# Side-chain substitutions in a minibinder against a CopG domain protein

A binder to this site had to cover a largely helical patch of nonpolar side chains while accommodating glutamates on one target helix and lysines on another. The target was a ribbon-helix-helix CopG domain-containing protein from Xanthomonadaceae, and the binder was a helical miniprotein of 77 residues.

Target sequence: MPAKAARRQVVANVAPKQMKAIDRDAQRAGLSRRMFMQHLMEEFLLQPTTLVAGGIYRKQDRERLRFHLSVPLHNGVSKYAKKLGVTISVVITTAVANRYPL

Starting binder: GELDELLEAAERVRTLRQANRAVREVQRAQARRAGHPQVRRYARGLKIMAKVFADDPTILGFILRLPLRRLREIDAQ

Co-folded model of the target and the binder:
């Protein structure tokens, strides 16, 4: 493995229409999904909101959103999740729902 | 200008003393622009995140870049 891997993979459940909106808006901005989600999570940490329970639908109505975060941002999101007693996935689901409400 | 210097300082934060000074300088810059409702919302967010990351100056330095870029965008309007 390269000695310069400075990213950590994360996964969160989202609704299919949220996944489509993310990919659409990333394309419109000329960004990869990774860079769009990096920006989305940075903006969430700038203006954090109360976590919502991340009950994203029944299993058949949800999609896995996979992307990488830079190590500093991953560590920030992880520390925030730990302070609130939730998983990183719950924080990511909240950030997505805040930007793309159901 | 002032915001560019603060951005450079945030990138160089390595100690808690540097981080705390950087937080105060960003808060002062936000206060001068408090007429913008969005800036007031970001200021409340920074208070929260400064407490969450009080023990991690490198993460604080990274986090401070976001409100500084938004202030620069607001100044450019």
């Amino acid at each position: 493995m390269p000695a310069k891997a400075a990213r950590r993979q994360v996964v969160a459940n989202v609704a299919p229409k949220q996944m489509k909106a993310i990919d659409r808006d990333a394309q419109r901005a000329g960004l990869s999904r990774r860079m769009f989600m990096q920006h989305l999570m940075e903006e969430f940490l700038l203006q954090p909101t109360t976590l919502v329970a991340g009950g994203i639908y029944r299993k058949q109505d949800r999609e896995r959103l996979r992307f990488h975060l830079s190590v500093p941002l991953h560590n920030g999101v992880s520390k925030y999740a730990k302070k609130l007693g939730v998983t990183i996935s719950v924080v990511i689901t909240t950030a997505v729902a805040n930007r793309y409400p159901l | 200008g002032e915001l560019d210097e603060l951005l450079e300082a945030a990138e160089r934060v390595r100690t808690l003393r540097q981080a705390n000074r950087a937080v105060r300088e960003v808060q002062r810059a936000q206060a001068r622009r408090a007429g913008h409702p969005q800036v007031r919302r970001y200021a409340r967010g920074l208070k929260i995140m400064a407490k969450v990351f009080a023990d991690d100056p490198t993460i604080l330095g990274f986090i401070l870049r976001l409100p500084l870029r938004r202030l620069r965008e607001i100044d450019a309007q």

All structures and binding outcomes came from a predictive model, and none was measured experimentally. Each round made one substitution in the best design so far and was judged against that design.

## 1. Phe53 to Asn

Phe53, in binder helix 3, lay against target Gly76 and Lys79. With Asn there, predicted binding was far weaker. The model found no reliable pose, possibly because a small amide could not replace the ring's nonpolar surface.

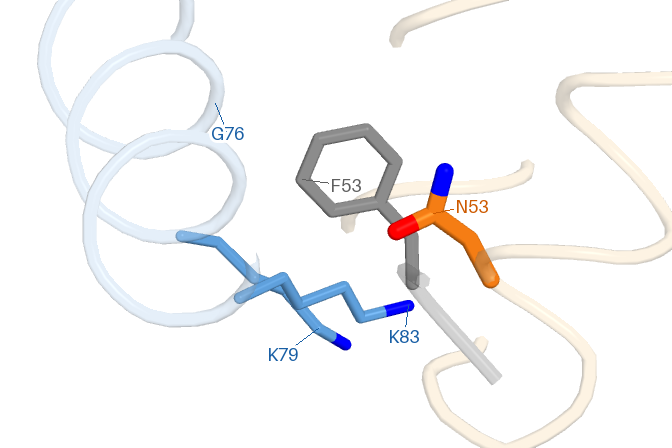
Phe53 to Asn beside target Gly76, Lys79 and Lys83, with the old side chain gray, the new orange and target residues blue. Each close-up shows one of several predicted models, with close polar atoms joined by dashes; only those that persist from model to model count as bonds in the text.

## 2. Ala9 to Lys

Ala9, in binder helix 1, had no consistent contact with the target. The Lys variant was much less likely to bind, by the model. Its placement was uncertain, and the contacts offered no explanation.

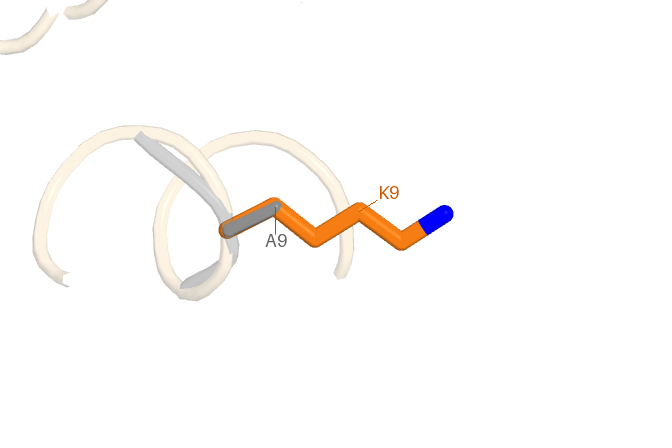
Ala9 to Lys, overlaid on the earlier pose, with no target residue close enough to draw.

## 3. Met49 to Gln

From binder helix 3, Met49 touched target Leu45, Pro48 and Tyr80. Gln greatly weakened predicted binding and left no dependable complex. The two side chains are similar in length, so the likely cost was a polar amide in nonpolar surroundings.

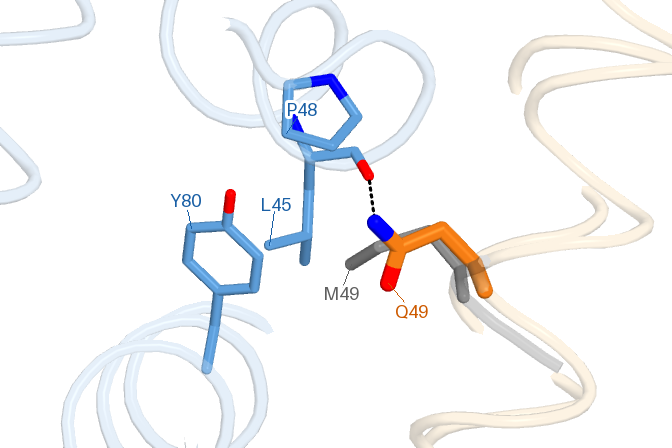
Met49 to Gln among target Leu45, Pro48 and Tyr80.

## 4. Arg70 to Lys

Arg70, in binder helix 4, formed a salt bridge with target Glu43. Predicted binding was much weaker with Lys, and the pose became uncertain. Because the charge was preserved, arginine's reach or its multiple hydrogen-bond donors may have mattered.

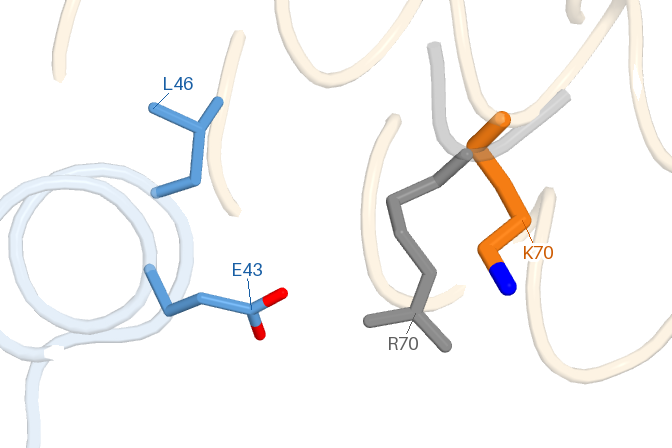
Arg70 to Lys near target Glu43 and Leu46.

## 5. Val52 to Trp

Val52 of binder helix 3 rested on target Tyr80. The model rated the Trp variant far less likely to bind and could not place it reliably. The indole was probably too bulky for this space.

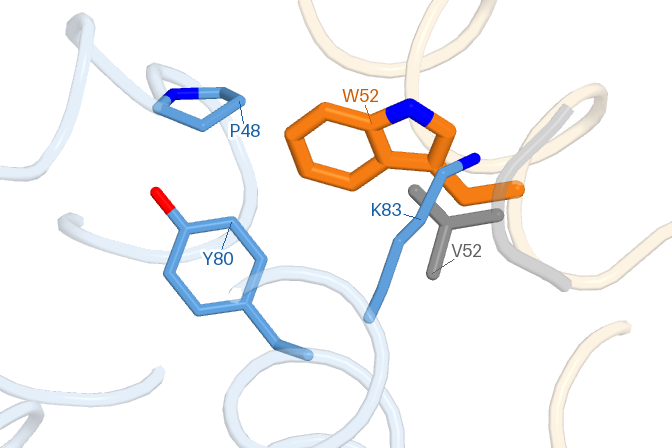
Val52 to Trp with target Pro48, Tyr80 and Lys83.

## 6. Gly45 to Ile

Gly45, in binder helix 3, only grazed target Leu46 and Pro48. Introducing Ile made predicted binding far weaker. No clear arrangement emerged, suggesting that a branched side chain obstructed the helix's approach.

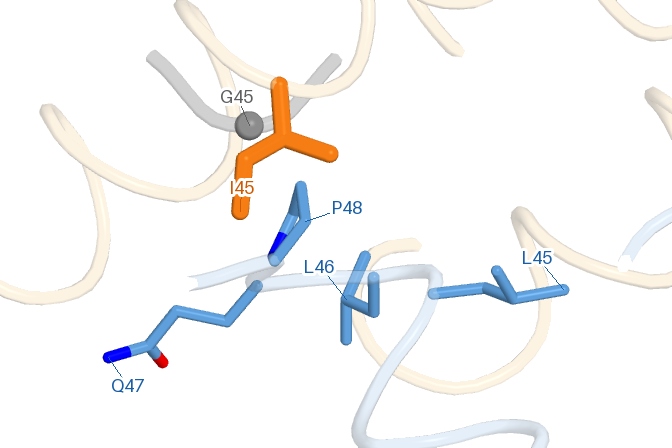
Gly45 to Ile, overlaid on the earlier pose, with target Leu45, Leu46, Gln47 and Pro48.

## 7. Gly45 to Asn

The same binder glycine, lightly touching target Leu46 and Pro48, was changed to Asn. By the model, binding was much less likely, with no trustworthy pose. Polar and nonpolar replacements had fared alike, which pointed to a lack of room.

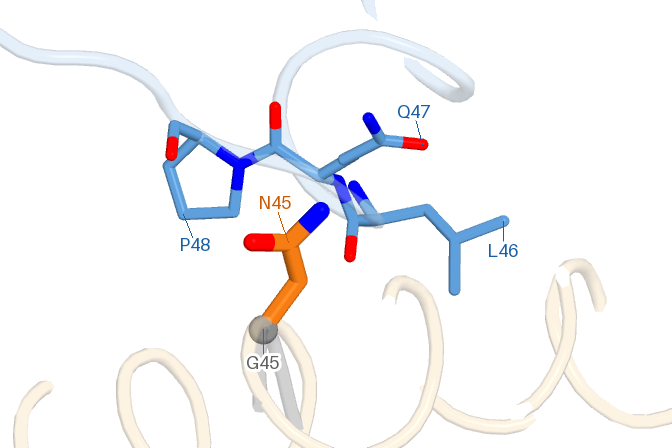
Gly45 to Asn, overlaid on the earlier pose, with target Leu46, Gln47 and Pro48.

## 8. Glu5 to Arg

Glu5, in binder helix 1, made no lasting target contact. With Arg, predicted binding was far stronger, and this variant became the best design so far.

Arg5 had no steady partner on the target either, but the interface shifted. Binder Phe53 left target Gly76 and gained Tyr80 and Lys83, while binder Asp55 formed a salt bridge with that lysine. Binder Met49 lost target Leu45, and binder Ile59 lost target Asn75. The charge reversal may have acted indirectly, through the binder's fold or overall electrostatics, although the contacts did not establish how.

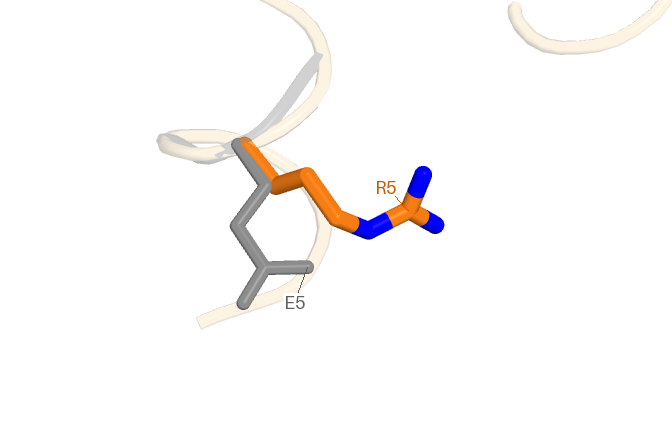
Glu5 to Arg, with the old binder overlaid on the new pose and no target residue close enough to draw.

## 9. Phe53 to Asp

With Arg5 carried forward, binder Phe53 contacted target Lys79, Tyr80 and Lys83. Substituting Asp gave far weaker predicted binding and no credible pose. As with Asn, lost packing was the probable cause, and a negative charge near the lysines apparently did not compensate.

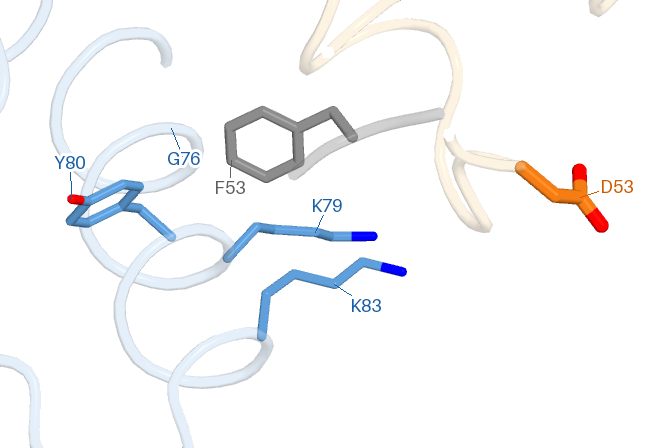
Phe53 to Asp, overlaid on the earlier pose, with target Gly76, Lys79, Tyr80 and Lys83.

## 10. Phe62 to Ala

Phe62, in binder helix 4, covered target Pro72, Leu73 and Gly76. Trimmed to Ala, the design was far less likely to bind, by the model. Its position was unresolved, presumably because a methyl group left this patch uncovered.

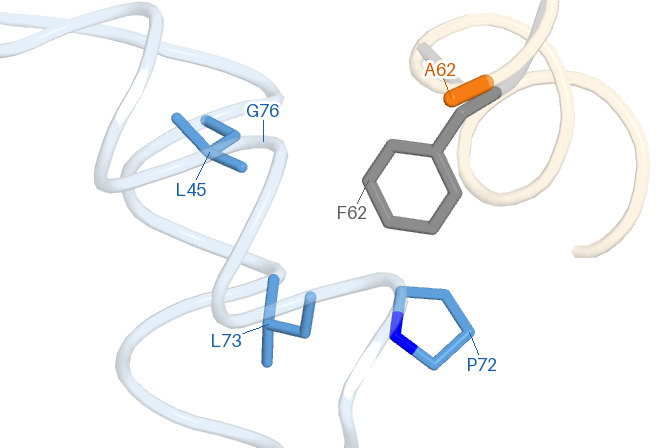
Phe62 to Ala, overlaid on the earlier pose, with target Leu45, Pro72, Leu73 and Gly76.

## 11. Leu66 to Ile

Leu66 of binder helix 4 sat against target Glu42, Leu45 and Leu46. Its isomer Ile weakened predicted binding. Ile66 kept target Glu42 and Leu46 but lost Leu45, perhaps because branching nearer the backbone suited the surface less well. Elsewhere, binder Phe53 exchanged target Lys83 for Gly76, and binder Asp55 gained a salt bridge with target Lys79.

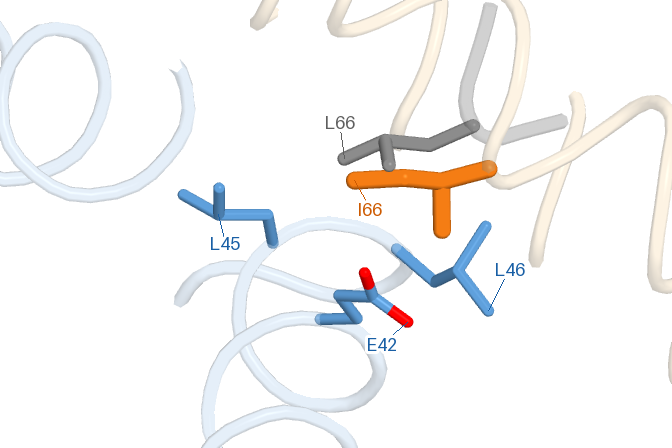
Leu66 to Ile beside target Glu42, Leu45 and Leu46.

## 12. Asp55 to Tyr

Asp55, in a binder loop, formed a salt bridge with target Lys83. Predicted binding became much weaker with Tyr. The complex was poorly defined, plausibly because a neutral ring could not maintain the charge pair.

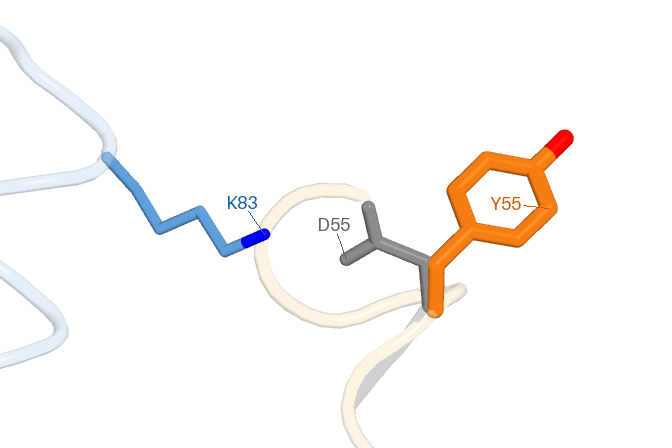
Asp55 to Tyr, overlaid on the earlier pose, with target Lys83.

## 13. Asp55 to Arg

Binder Asp55, the partner of target Lys83, was next replaced by Arg. The model judged binding far less likely and settled on no pose. Together with the Tyr result, this suggested a need for negative charge, with repulsion a possible added cost for Arg.

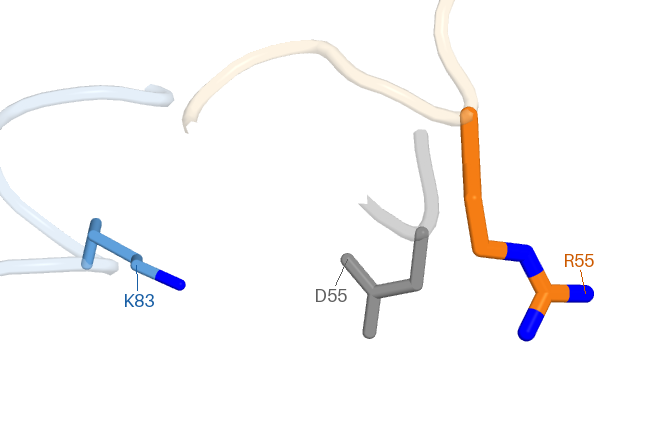
Asp55 to Arg near target Lys83.

## 14. Arg70 to Tyr

In the best design so far, binder Arg70 formed salt bridges with target Glu42 and Glu43 and leaned on Leu46. Tyr made predicted binding far weaker. No reliable interface remained, probably reflecting the loss of both charge pairs.

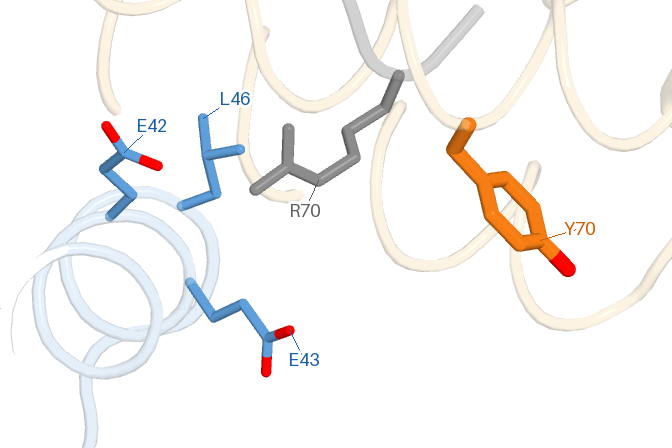
Arg70 to Tyr with target Glu42, Glu43 and Leu46.

## 15. Arg70 to Gln

Gln then replaced binder Arg70 opposite target Glu42, Glu43 and Leu46. This variant was much less likely to bind, by the model, and its placement was doubtful. The Lys, Tyr and Gln results together implied a preference for arginine's long, charged side chain and its guanidinium tip.

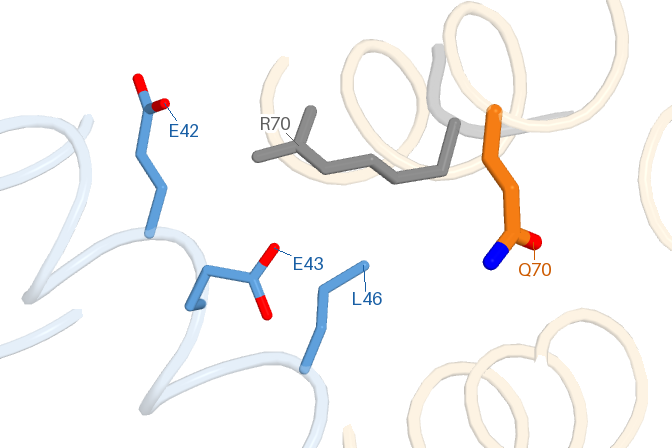
Arg70 to Gln with target Glu42, Glu43 and Leu46.

## 16. Phe62 to Met

Binder Phe62, lying over target Pro72, Leu73 and Gly76, was exchanged for Met. Far weaker predicted binding followed, without a convincing pose. Since neither Ala nor Met sufficed, the patch seemed to favor a broad, flat ring.

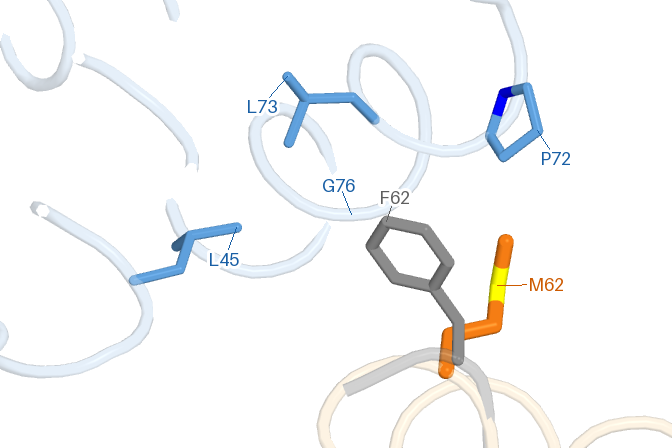
Phe62 to Met, overlaid on the earlier pose, with target Leu45, Pro72, Leu73 and Gly76.

## 17. Pro67 to Leu

Pro67, in binder helix 4, contacted target Leu46. The Leu variant was far more likely to bind, by the model, and became the best design so far.

Leu67 itself only brushed target Leu46. Binder Gln38 gained a hydrogen bond to target Gln47, and binder Tyr42 and Met49 gained packing against target Glu43 and Leu45, respectively. Binder Leu66 lost target Leu45, binder Arg70 lost target Leu46, and binder Arg69 lost its salt bridge with target Glu42. Proline lacks the backbone NH used in helical hydrogen bonds, so its removal may have relaxed the helix and improved the overall fit.

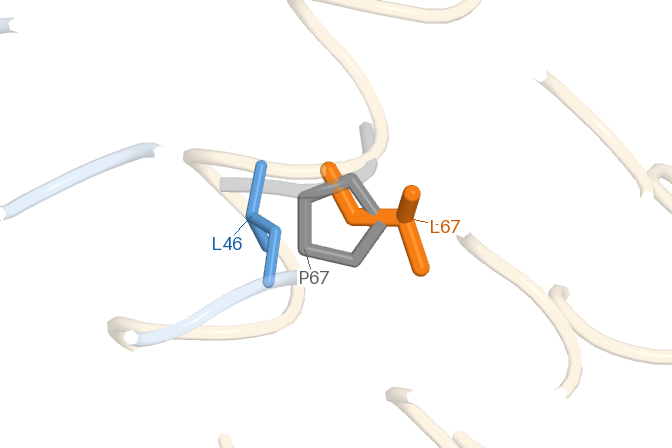
Pro67 to Leu beside target Leu46.

## 18. Ile59 to Leu

With Arg5 and Leu67 retained, Ile59 of binder helix 4 touched target Gly76 and Lys79. Leu left predicted binding about the same and was not carried forward.

Leu59 kept both contacts and added target Asn75. Binder Phe53 traded target Tyr80 and Lys83 for Gly76, binder Asp55 gained a salt bridge with target Lys79, and binder Ile63 reached target Leu45. Binder Tyr42 stopped packing against target Glu43. These changes appeared to offset one another.

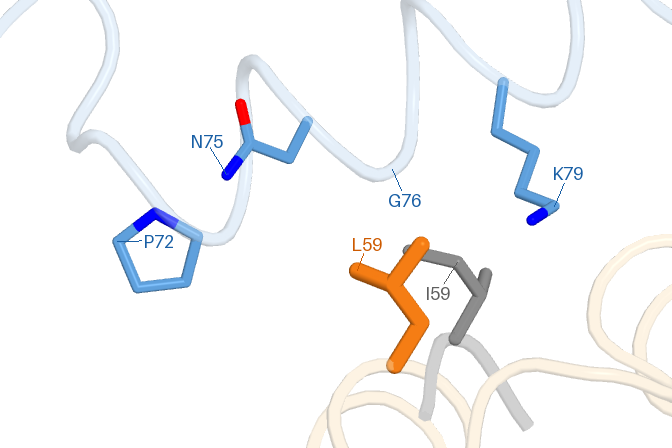
Ile59 to Leu with target Pro72, Asn75, Gly76 and Lys79.

## The final design and the target's preferences

The best design overall combined Glu5 to Arg with Pro67 to Leu, and its predicted binding was far stronger than that of the start.

Final binder: GELDRLLEAAERVRTLRQANRAVREVQRAQARRAGHPQVRRYARGLKIMAKVFADDPTILGFILRLLLRRLREIDAQ

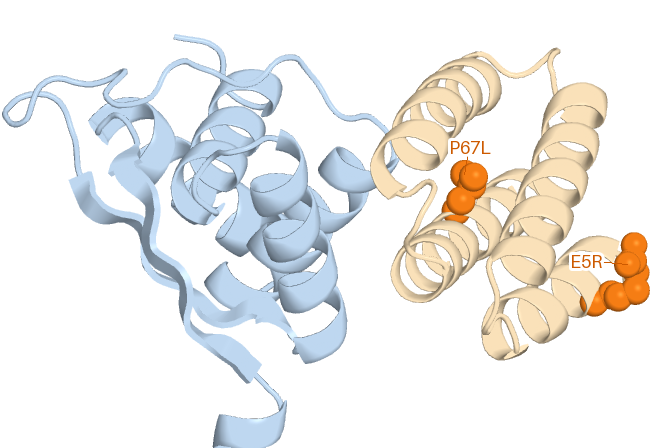
The final complex, with the target pale blue, the binder pale orange and the substituted Arg5 and Leu67 side chains as orange spheres.

Binder helices 3 and 4 carried most of the confidently modelled interface. The predictions favored a nonpolar center, with binder Met49 against target Leu45, Pro48 and Tyr80, a compact Val52 against target Tyr80 and Lys83, and Leu66 against target Glu42 and Leu46. They also favored aromatic rings, with binder Phe53 along target Lys79, Tyr80 and Lys83, and binder Phe62 over target Pro72 and Leu73. Binder position 59 accepted Ile or Leu.

Around this center, the model preferred complementary charges: binder Arg70 with target Glu42 and Glu43, and binder Asp55 with target Lys83. Binder Asp56 paired with target Lys79, and binder Gln38, Tyr42 and Ile48 added further contacts, although these four positions were not varied.

The predictions disfavored polar replacements at binder positions 49 and 53, added bulk at 45 and 52, Ile at 66, Lys at 9, and loss of Asp55, Phe62 or Arg70. They favored Arg at 5 and Leu over Pro at 67, even though those side chains had little direct contact with the target.